A phenylalanine on a loop of the Clostridium NADH dehydrogenase (ubiquinone) 24 kDa subunit marks the site addressed by this antibody Fv, whose VH and VL domains meet around its ring. All structures and binding outcomes described here are computed predictions, and none comes from an assay.

Target sequence: MVTISVCVGSACHLKGSYKVINSLQKLISQYKLEASVELKGAFCLGHCTEGVSVKIDEEEKIYSVNEKNVEQFFDEEVIRRTKQ

Starting design: VH: EVQLLESGGGLVQPGGSLRLSCAASGFTFGYRYMSWVRQAPGKGLEWVSSIFTKLGWTYYADSVKGRFTISRDNSKNTLYLQMNSLRAEDTAVYYCARQASYSGGGGLAMDVWGQGTTVTVSS VL: QAVLTQPASLSASPGASASLTCTLRSGINVGDYDIYWYQQKPGSPPQYLLRYFSDSDKQQGSGVPSRFSGSKDASANAGILLISGLQSEDEADYYCMILLRDSIVFGGGTKLTVL

The predicted pose of the binder on its target:
Amino acid sequence: MVTISVCVGSACHLKGSYKVINSLQKLISQYKLEASVELKGAFCLGHCTEGVSVKIDEEEKIYSVNEKNVEQFFDEEVIRRTKQ
Amino acid sequence: EVQLLESGGGLVQPGGSLRLSCAASGFTFGYRYMSWVRQAPGKGLEWVSSIFTKLGWTYYADSVKGRFTISRDNSKNTLYLQMNSLRAEDTAVYYCARQASYSGGGGLAMDVWGQGTTVTVSS
Amino acid sequence: QAVLTQPASLSASPGASASLTCTLRSGINVGDYDIYWYQQKPGSPPQYLLRYFSDSDKQQGSGVPSRFSGSKDASANAGILLISGLQSEDEADYYCMILLRDSIVFGGGTKLTVL
């Protein structure tokens, strides 16, 4: 199970957080990964980025995600973790 | 007018159960973080639990995990807290709080509070 | 070590200023977190005052007078609530709050007395 945590507590990125959550839900469904990928909100990830802050599992890296790069993020970072 | 009205408090023995309700009106309930926050007599505020009403994501303070369950009924605009295995240290006024909307610039501020409902756990 | 530490009490004269601190635990950098402030008067629920992240990223609660303001002291690792022009109705308990990843944390509260 891969957990994607999307920051929802940053006031500067609130609109973007909702759009990123919706896009990720659609991608999970499109790839039929509902049993392998869990999406959750995090109140705060401790870092502001230019886009929406996103973490995978308990890894230290914080990704900056928006509507323009969310598909690339999913392809490059999420899908490969589901094939372990 | 935005309102939150808690109910369900009372006197209960240790090990007992109570279910708190929070009736919400005057705003769109289904797109909010909603919280329970408690305050023991003469003490400070303690966050208990939150739920994201749209997707049902739940969050619990360590002190209540496994004993309390937050839930909601979006058709009734109502938030619930099921409290089981109650202890004396759960004695408090329990507040329902609404967190700010995504568009308001307040982040997740608890911008509306109810009047609270009192839970007393005593032999 | 508590996540947020507030002094238990503070006194100030009418018309003066009060500076209320909210110190974050070592390992949690105040520069990375929104600091939320709430006021609570006896017998009433808390009321949201304001959020402060930076001078360009902050929000005053609805109806909250401008004499309430937020700031941060990076060297002390603390959020600050400043109340200027103190009035008798400012006598209350004041709580800070932060958001962690999966939890919400309040400070212990400061009782402000206006003498």
């Amino acid at each position: 199970m891969v957990t994607i945590s999307v920051c929802v507590g940053s006031a500067c990125h609130l609109k973007g957080s909702y759009k990123v959550i919706n896009s990720l839900q659609k991608l999970i469904s499109q790839y039929k990964l509902e049993a392998s990928v869990e999406l959750k909100g995090a109140f705060c990830l401790g870092h502001c980025t230019e886009g929406v802050s996103v973490k995978i599992d308990e890894e230290e890296k914080i990704y900056s995600v928006n509507e323009k790069n969310v598909e690339q993020f999913f392809d490059e970072e999420v899908i490969r973790r589901t094939k372990q | 007018e935005v309102q939150l009205l808690e109910s369900g408090g009372g006197l209960v023995q240790p090990g007992g159960s109570l279910r708190l309700s929070c009736a919400a009106s005057g705003f769109t309930f289904g797109y909010r973080y909603m919280s329970w926050v408690r305050q023991a007599p003469g003490k400070g505020l303690e966050w208990v639990s939150s739920i994201f009403t749209k997707l049902g994501w739940t969050y619990y303070a360590d002190s209540v995990k496994g004993r309390f369950t937050i839930s909601r009924d979006n058709s009734k605009n109502t938030l619930y807290l099921q409290m089981n295995s109650l202890r004396a240290e759960d004695t408090a006024v329990y507040y329902c709080a609404r967190q700010a909307s995504y568009s308001g610039g307040g982040g997740l501020a608890m911008d509306v509070w109810g009047q609270g409902t009192t839970v007393t756990v005593s032999s | 070590q508590a996540v947020l530490t507030q002094p238990a009490s503070l006194s100030a004269s009418p018309g003066a200023s009060a500076s209320l601190t909210c110190t974050l635990r070592s390992g949690i950098n105040v520069g990375d977190y929104d600091i939320y402030w709430y006021q609570q008067k006896p017998g009433s629920p808390p009321q949201y005052l304001l959020r402060y992240f930076s001078d360009s990223d902050k929000q005053q609660g609805s109806g909250v007078p401008s004499r309430f303001s937020g700031s941060k002291d990076a060297s002390a690792n603390a959020g600050i609530l400043l109340i200027s022009g103190l009035q008798s109705e400012d006598e209350a308990d004041y709580y800070c709050m932060i958001l962690l990843r999966d939890s919400i944390v309040f400070g212990g509260g400061t009782k402000l007395t206006v003498l």

Numbering is sequential along each chain. Binder residues carry VH or VL, and unprefixed residues belong to the target. The loop phenylalanine, F43, is surrounded by VH Y33, VH Y59, VH L108, VL L99 and VL I104. On one side, CDR-H2 lies against the strand from L39 to G41; on the other, CDR-L3 hydrogen-bonds to the backbone of F43 and C44. Each design is compared with the baseline, the best design so far.

Design 1 changes Y to S at VH position 59 and L to E at VL position 99. Both original side chains rest against F43, and the tyrosine also contacts K40 and hydrogen-bonds to the G41 backbone. The pair yields a far looser predicted binder. No reliable pose emerges. Removing a ring and placing a charge beside F43 could each disrupt its nonpolar enclosure.

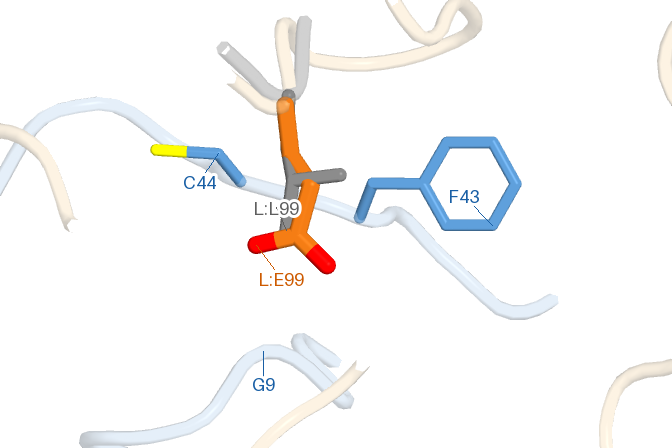
L to E at VL position 99, with the old side chain gray, the new one orange, and target G9, F43 and C44 blue. These views use one predicted model apiece and draw its polar contacts as dashes; the text goes by what most predictions agree on, which may be fewer bonds.

Design 2 changes G to D at VH position 107, a CDR-H3 residue that grazes G9, A11 and L14. Modeling suggests that the binder retains about the same affinity, and the baseline stands. The aspartate only brushes S10, probably too little to matter, while VL F53 picks up C48.

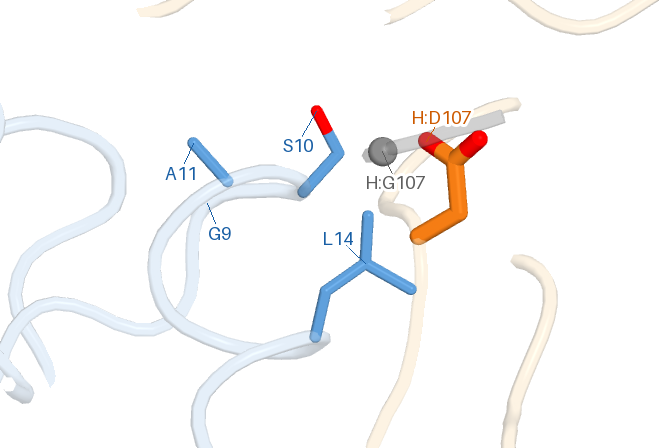
G to D at VH position 107, near target G9, S10, A11 and L14.

Design 3 changes Y to R at VL position 33 and I to M at VL position 104. The CDR-L1 tyrosine contacts C44 and G46, and the CDR-L3 isoleucine contacts F43. Predicted affinity improves, and both mutations enter the baseline. The arginine keeps C44 and the methionine keeps F43. VL R51 gains A11, while VL R101 loses hydrogen bonds to the C44 and D57 backbones. Flexible methionine may fit the ring better, but neither mutation is tested alone.

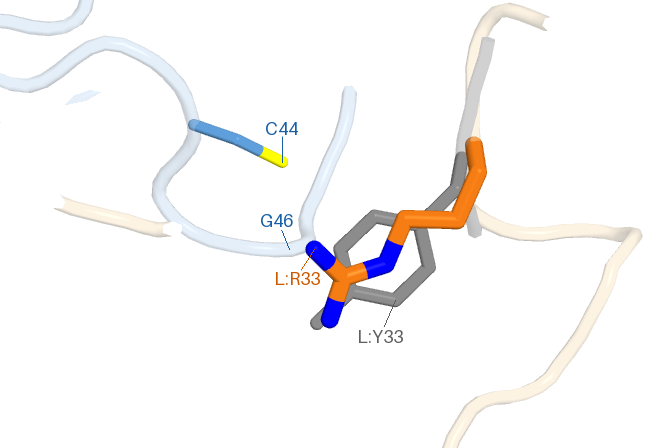
Y to R at VL position 33, beside target C44 and G46.

Design 4 changes R to S at VL position 33 and L to V at VL position 100. The arginine lies against C44, and the leucine skims F43 and C44. Together they give a much weaker binder in the model. Neither replacement holds a steady contact, and the pose shifts, giving up packing on K40, G9 and A11 while reaching H47. The shorter side chains may support the VL loops less well.

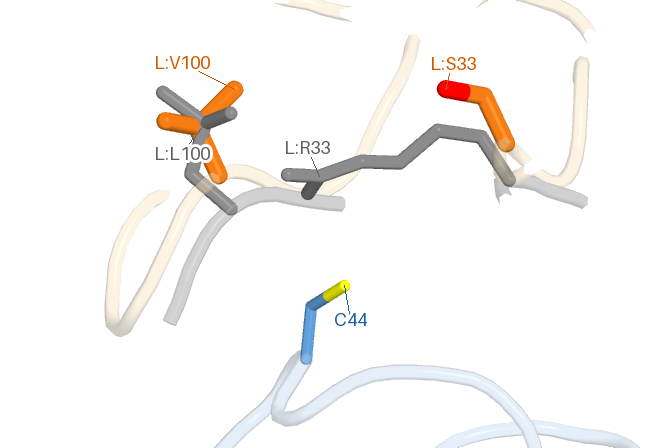
R to S at VL position 33 and L to V at VL position 100, with target C44.

Design 5 changes Q to L at VH position 99 and G to D at VH position 107, both in CDR-H3. The glutamine grazes Y18, and the glycine has no stable contact in this baseline. Modeling indicates a gain in affinity, and both are carried forward. The leucine makes no steady contact and the aspartate brushes S10. Elsewhere, VH T58 gains a hydrogen bond to K40, VL D32 meets G46, VL R51 moves from A11 to S10, and VH L55 eases off Q25. Since the aspartate alone is neutral in design 2, the leucine may help indirectly by shaping the loop.

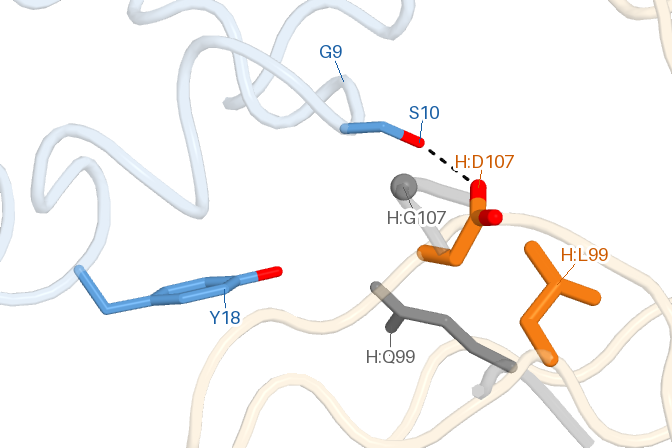
G to D at VH position 107 and Q to L at VH position 99, with target G9, S10 and Y18.

Design 6 changes W to I at VH position 57 and S to W at VL position 103. The CDR-H2 tryptophan covers I21, L39, K40 and G41 and hydrogen-bonds to the L39 backbone; the serine skims F43. Predicted affinity is severely compromised. The complex cannot be placed with confidence. Isoleucine lacks the indole's broad face and NH donor, and the added bulk may also crowd CDR-L3.

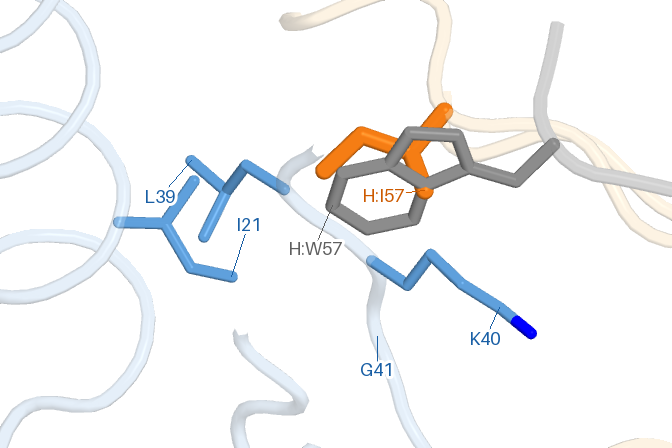
W to I at VH position 57, with target I21, L39, K40 and G41.

Design 7 changes W to Y at VH position 57 and Y to F at VH position 59. The original rings cover the target strand and hydrogen-bond to its backbone at L39 and G41, respectively. These mutations yield a far looser predicted binder. No dependable pose results. Aromatic character alone appears insufficient, perhaps because the indole NH and the hydroxyl at VH position 59 are both gone.

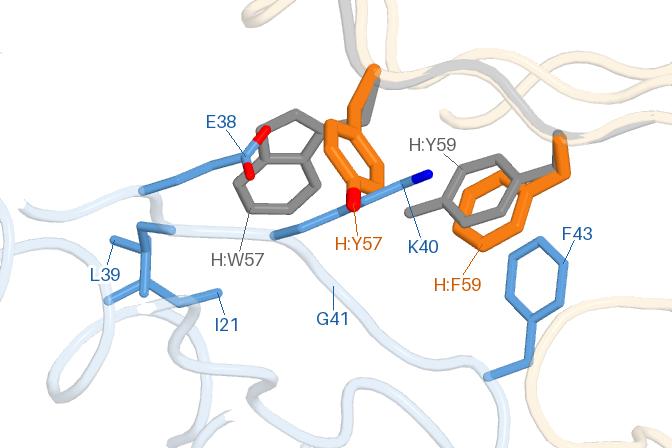
W to Y at VH position 57 and Y to F at VH position 59, laid onto the earlier pose beside target I21, L39, K40, G41 and F43.

Design 8 changes Y to W at VH position 33 and L to F at VL position 99. The CDR-H1 tyrosine contacts V8 and F43, and the leucine contacts F43. Modeling suggests a large loss of affinity. Both new rings keep those partners, and the tryptophan adds a hydrogen bond to Y18. However, VH L108 loses F43, VH Y59 loses its packing on G41, and VH T58 loses its bond to K40. The space around F43 is probably overfilled.

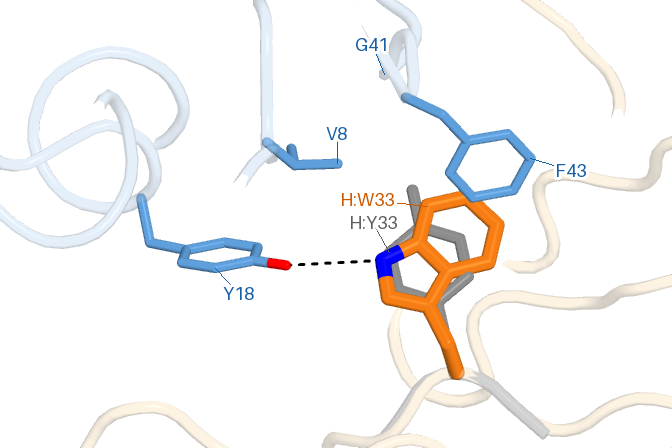
Y to W at VH position 33, among target V8, Y18, G41 and F43.

Design 9 changes R to S at VL position 51 and D to A at VL position 57. The framework arginine touches and hydrogen-bonds to S10, and the CDR-L2 aspartate grazes A11 and L14. Computed affinity is essentially unaltered, so the baseline stays. Neither new residue engages the target. CDR-H3 loses packing on Y18 but gains contacts with S10 and H13, which may compensate.

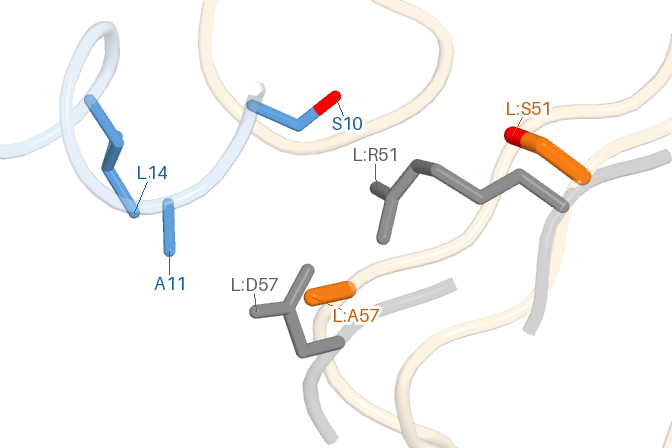
R to S at VL position 51 and D to A at VL position 57, with target S10, A11 and L14.

Design 10 changes L to I at VH position 55, in CDR-H2, and S to D at VL position 103, in CDR-L3. The original residues lightly touch Q25 and F43, respectively. The result is a much looser predicted binder. Both light contacts persist and only the packing of VL F53 on C48 disappears, so the contacts explain little. A carboxylate near F43 may be costly to desolvate.

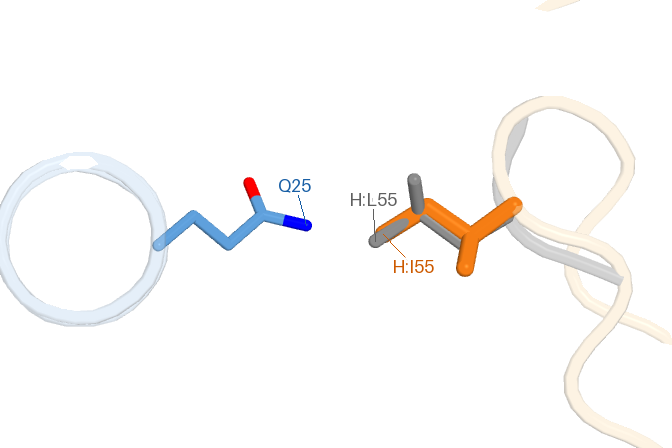
L to I at VH position 55, beside target Q25.

Design 11 changes Y to I at VH position 102 and D to G at VL position 32. The CDR-H3 tyrosine lies against H13 and Y18, with its backbone bonded to H13; the CDR-L1 aspartate contacts G46. In the model the binder roughly keeps its affinity, and neither mutation is retained. The backbone bond survives, but packing fades at both positions. New contacts from VH S103 to Y18 and VH G105 to H13 may offset this.

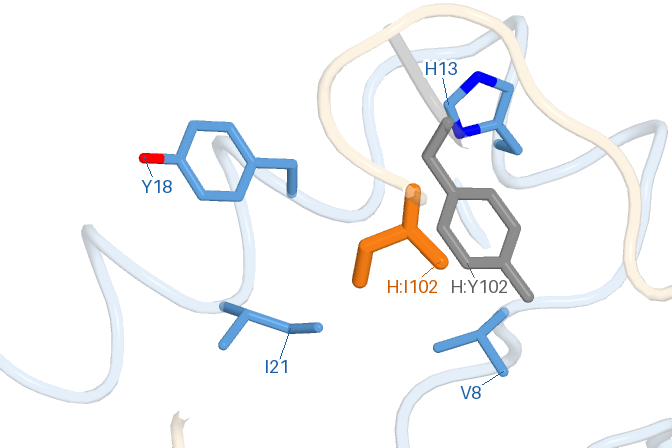
Y to I at VH position 102, with target V8, H13, Y18 and I21.

Design 12 changes L to V at VL position 100 and R to E at VL position 101. The leucine skims F43 and C44. The arginine pairs with their backbones, contacts L45, hydrogen-bonds to S5 and the D57 backbone, and forms a salt bridge with E58 near the like-charged K55. Predicted affinity is reduced. Both new residues make backbone bonds, and the glutamate bridges to K55, but it loses S5 and D57 and sits near E58. That exchange seems unfavorable, although the valine, also present in design 4, may contribute.

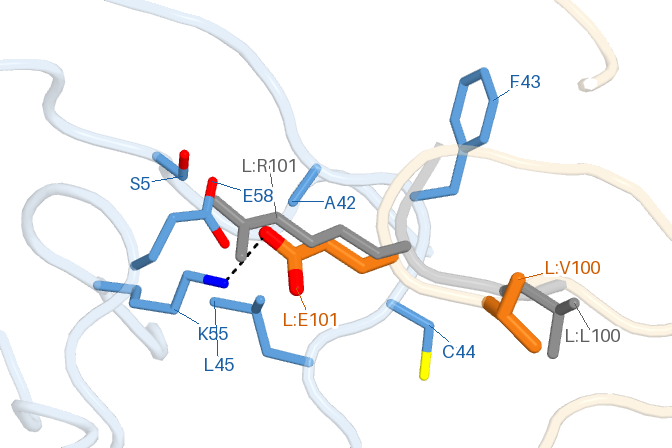
R to E at VL position 101 and L to V at VL position 100, with target S5, F43, C44, L45, K55 and E58.

Design 13 changes W to D at VH position 57 and R to L at VL position 33. The tryptophan spans I21 and L39 through G41, and the arginine contacts C44. The pair produces a far weaker computed binder. Its pose is unresolved. A small, charged aspartate is probably a poor cover for I21 and L39, though the leucine's share is unknown.

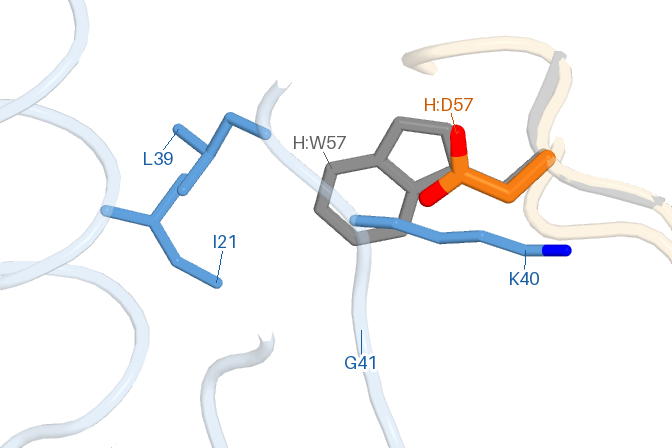
W to D at VH position 57, laid onto the earlier pose beside target I21, L39, K40 and G41.

Design 14 changes only R to N at VL position 33, where the arginine rests on C44. Modeling suggests that affinity is about maintained, and the baseline keeps arginine. The asparagine just reaches C44, VL D32 loses G46, and VH L55 gains Q25. Positive charge thus appears dispensable here.

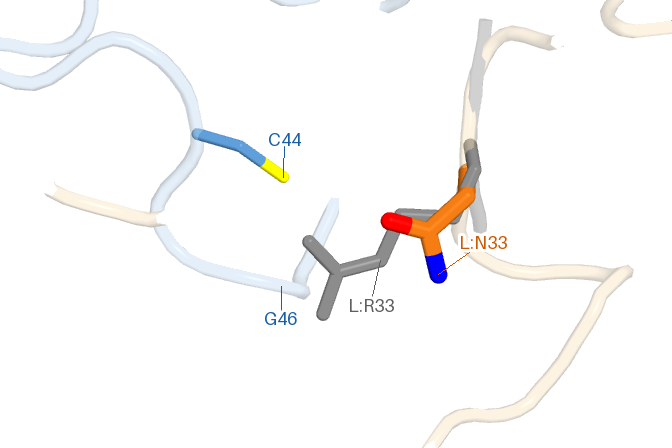
R to N at VL position 33, beside target C44 and G46.

Design 15 changes F to H at VH position 52, a CDR-H2 residue set against Y18. Predicted affinity improves, and this design becomes the baseline. The histidine only grazes Y18, and VH Y102 also loses its packing there, so the contacts do not account for the gain. A smaller, more polar ring may simply be easier to accommodate.

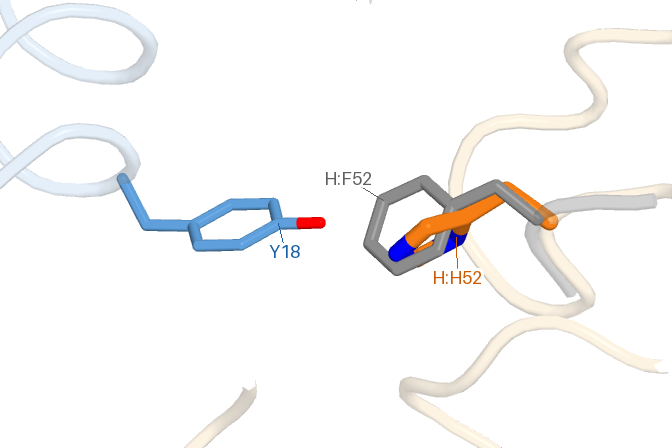
F to H at VH position 52, beside target Y18.

Design 16 changes G to A at VH position 105 and D to G at VH position 107. The glycine has no stable partner, while the aspartate now sits against S10. The mutations yield a predicted binder about equivalent to the baseline, which stands. The alanine makes no steady contact, the new glycine brushes S10, and VH Y102 regains Y18. The aspartate again seems to contribute little.

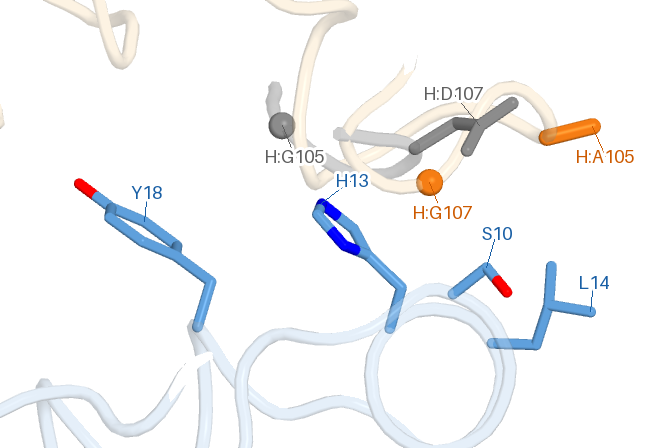
D to G at VH position 107 and G to A at VH position 105, with target S10, H13, L14 and Y18.

Design 17 changes H to L at VH position 52 and D to I at VH position 107. The histidine grazes Y18, and the aspartate contacts S10. Modeling indicates that the binder loses affinity. The leucine has no lasting contact, although the isoleucine reaches S10 and H13 and VH Y102 regains Y18. Given design 15, removing the histidine is a plausible cause, but it is not isolated.

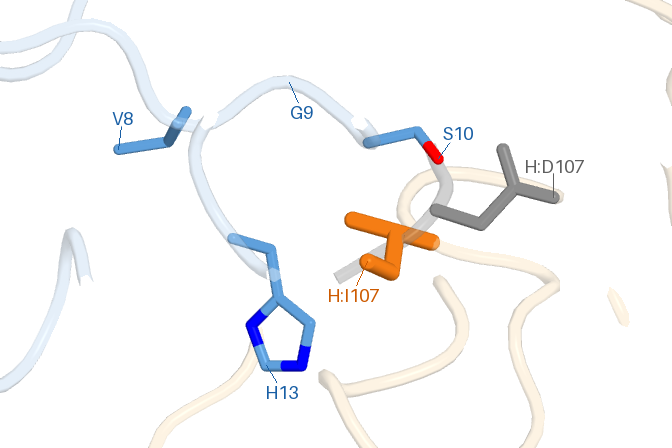
D to I at VH position 107, with target V8, G9, S10 and H13.

Design 18 changes W to Q at VH position 57 and L to M at VL position 99. The tryptophan covers I21 and the target strand, and the leucine borders F43. Computed affinity is sharply compromised. No trustworthy pose is found. Glutamine can donate a hydrogen bond but lacks the indole's surface, which may matter more than the milder methionine exchange.

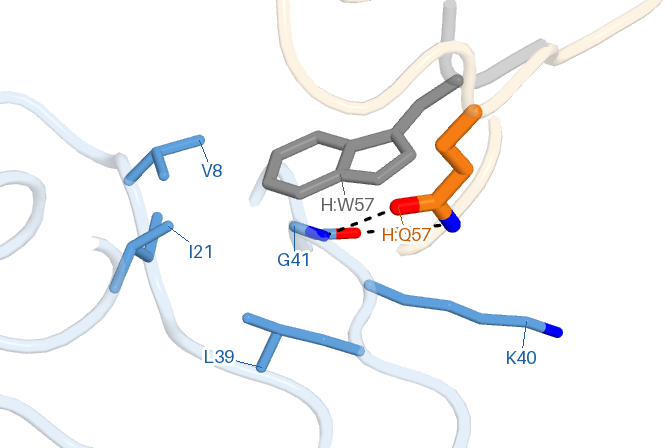
W to Q at VH position 57, with target V8, I21, L39, K40 and G41.

Design 15 is the best overall, with a confidently modeled interface and predicted binding far better than that of the start. In VH it carries F to H at position 52, Q to L at position 99 and G to D at position 107. In VL it carries Y to R at position 33 and I to M at position 104.

Final design: VH: EVQLLESGGGLVQPGGSLRLSCAASGFTFGYRYMSWVRQAPGKGLEWVSSIHTKLGWTYYADSVKGRFTISRDNSKNTLYLQMNSLRAEDTAVYYCARLASYSGGGDLAMDVWGQGTTVTVSS VL: QAVLTQPASLSASPGASASLTCTLRSGINVGDRDIYWYQQKPGSPPQYLLRYFSDSDKQQGSGVPSRFSGSKDASANAGILLISGLQSEDEADYYCMILLRDSMVFGGGTKLTVL

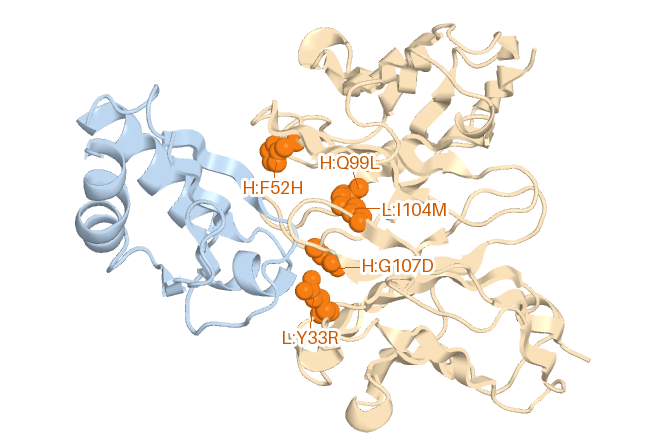
The final complex, with the target pale blue, the binder pale orange, and side chains that differ from the start as orange spheres.

The predictions favor a binder that covers the target strand and encloses F43 without crowding it, though much of the evidence comes from paired mutations. The strand is best served by VH W57 and VH Y59, broad rings that also hydrogen-bond to its backbone. F43 suits the uncharged, closely fitted set of VH Y33, VH L108, VL L99 and VL M104. Beside it, VL L100 and VL R101 pair with the target backbone, and the arginine's positive charge meets E58. VH H52 and probably VH L99 are favored despite little direct contact.

There is more latitude at VH positions 102, 105 and 107 and at VL positions 32, 33, 51 and 57, each of which accepts a substitution with little predicted change. The models disfavor designs that replace the two strand-binding rings, add bulk or negative charge around F43, or shorten VL L100 while reversing the charge of VL R101.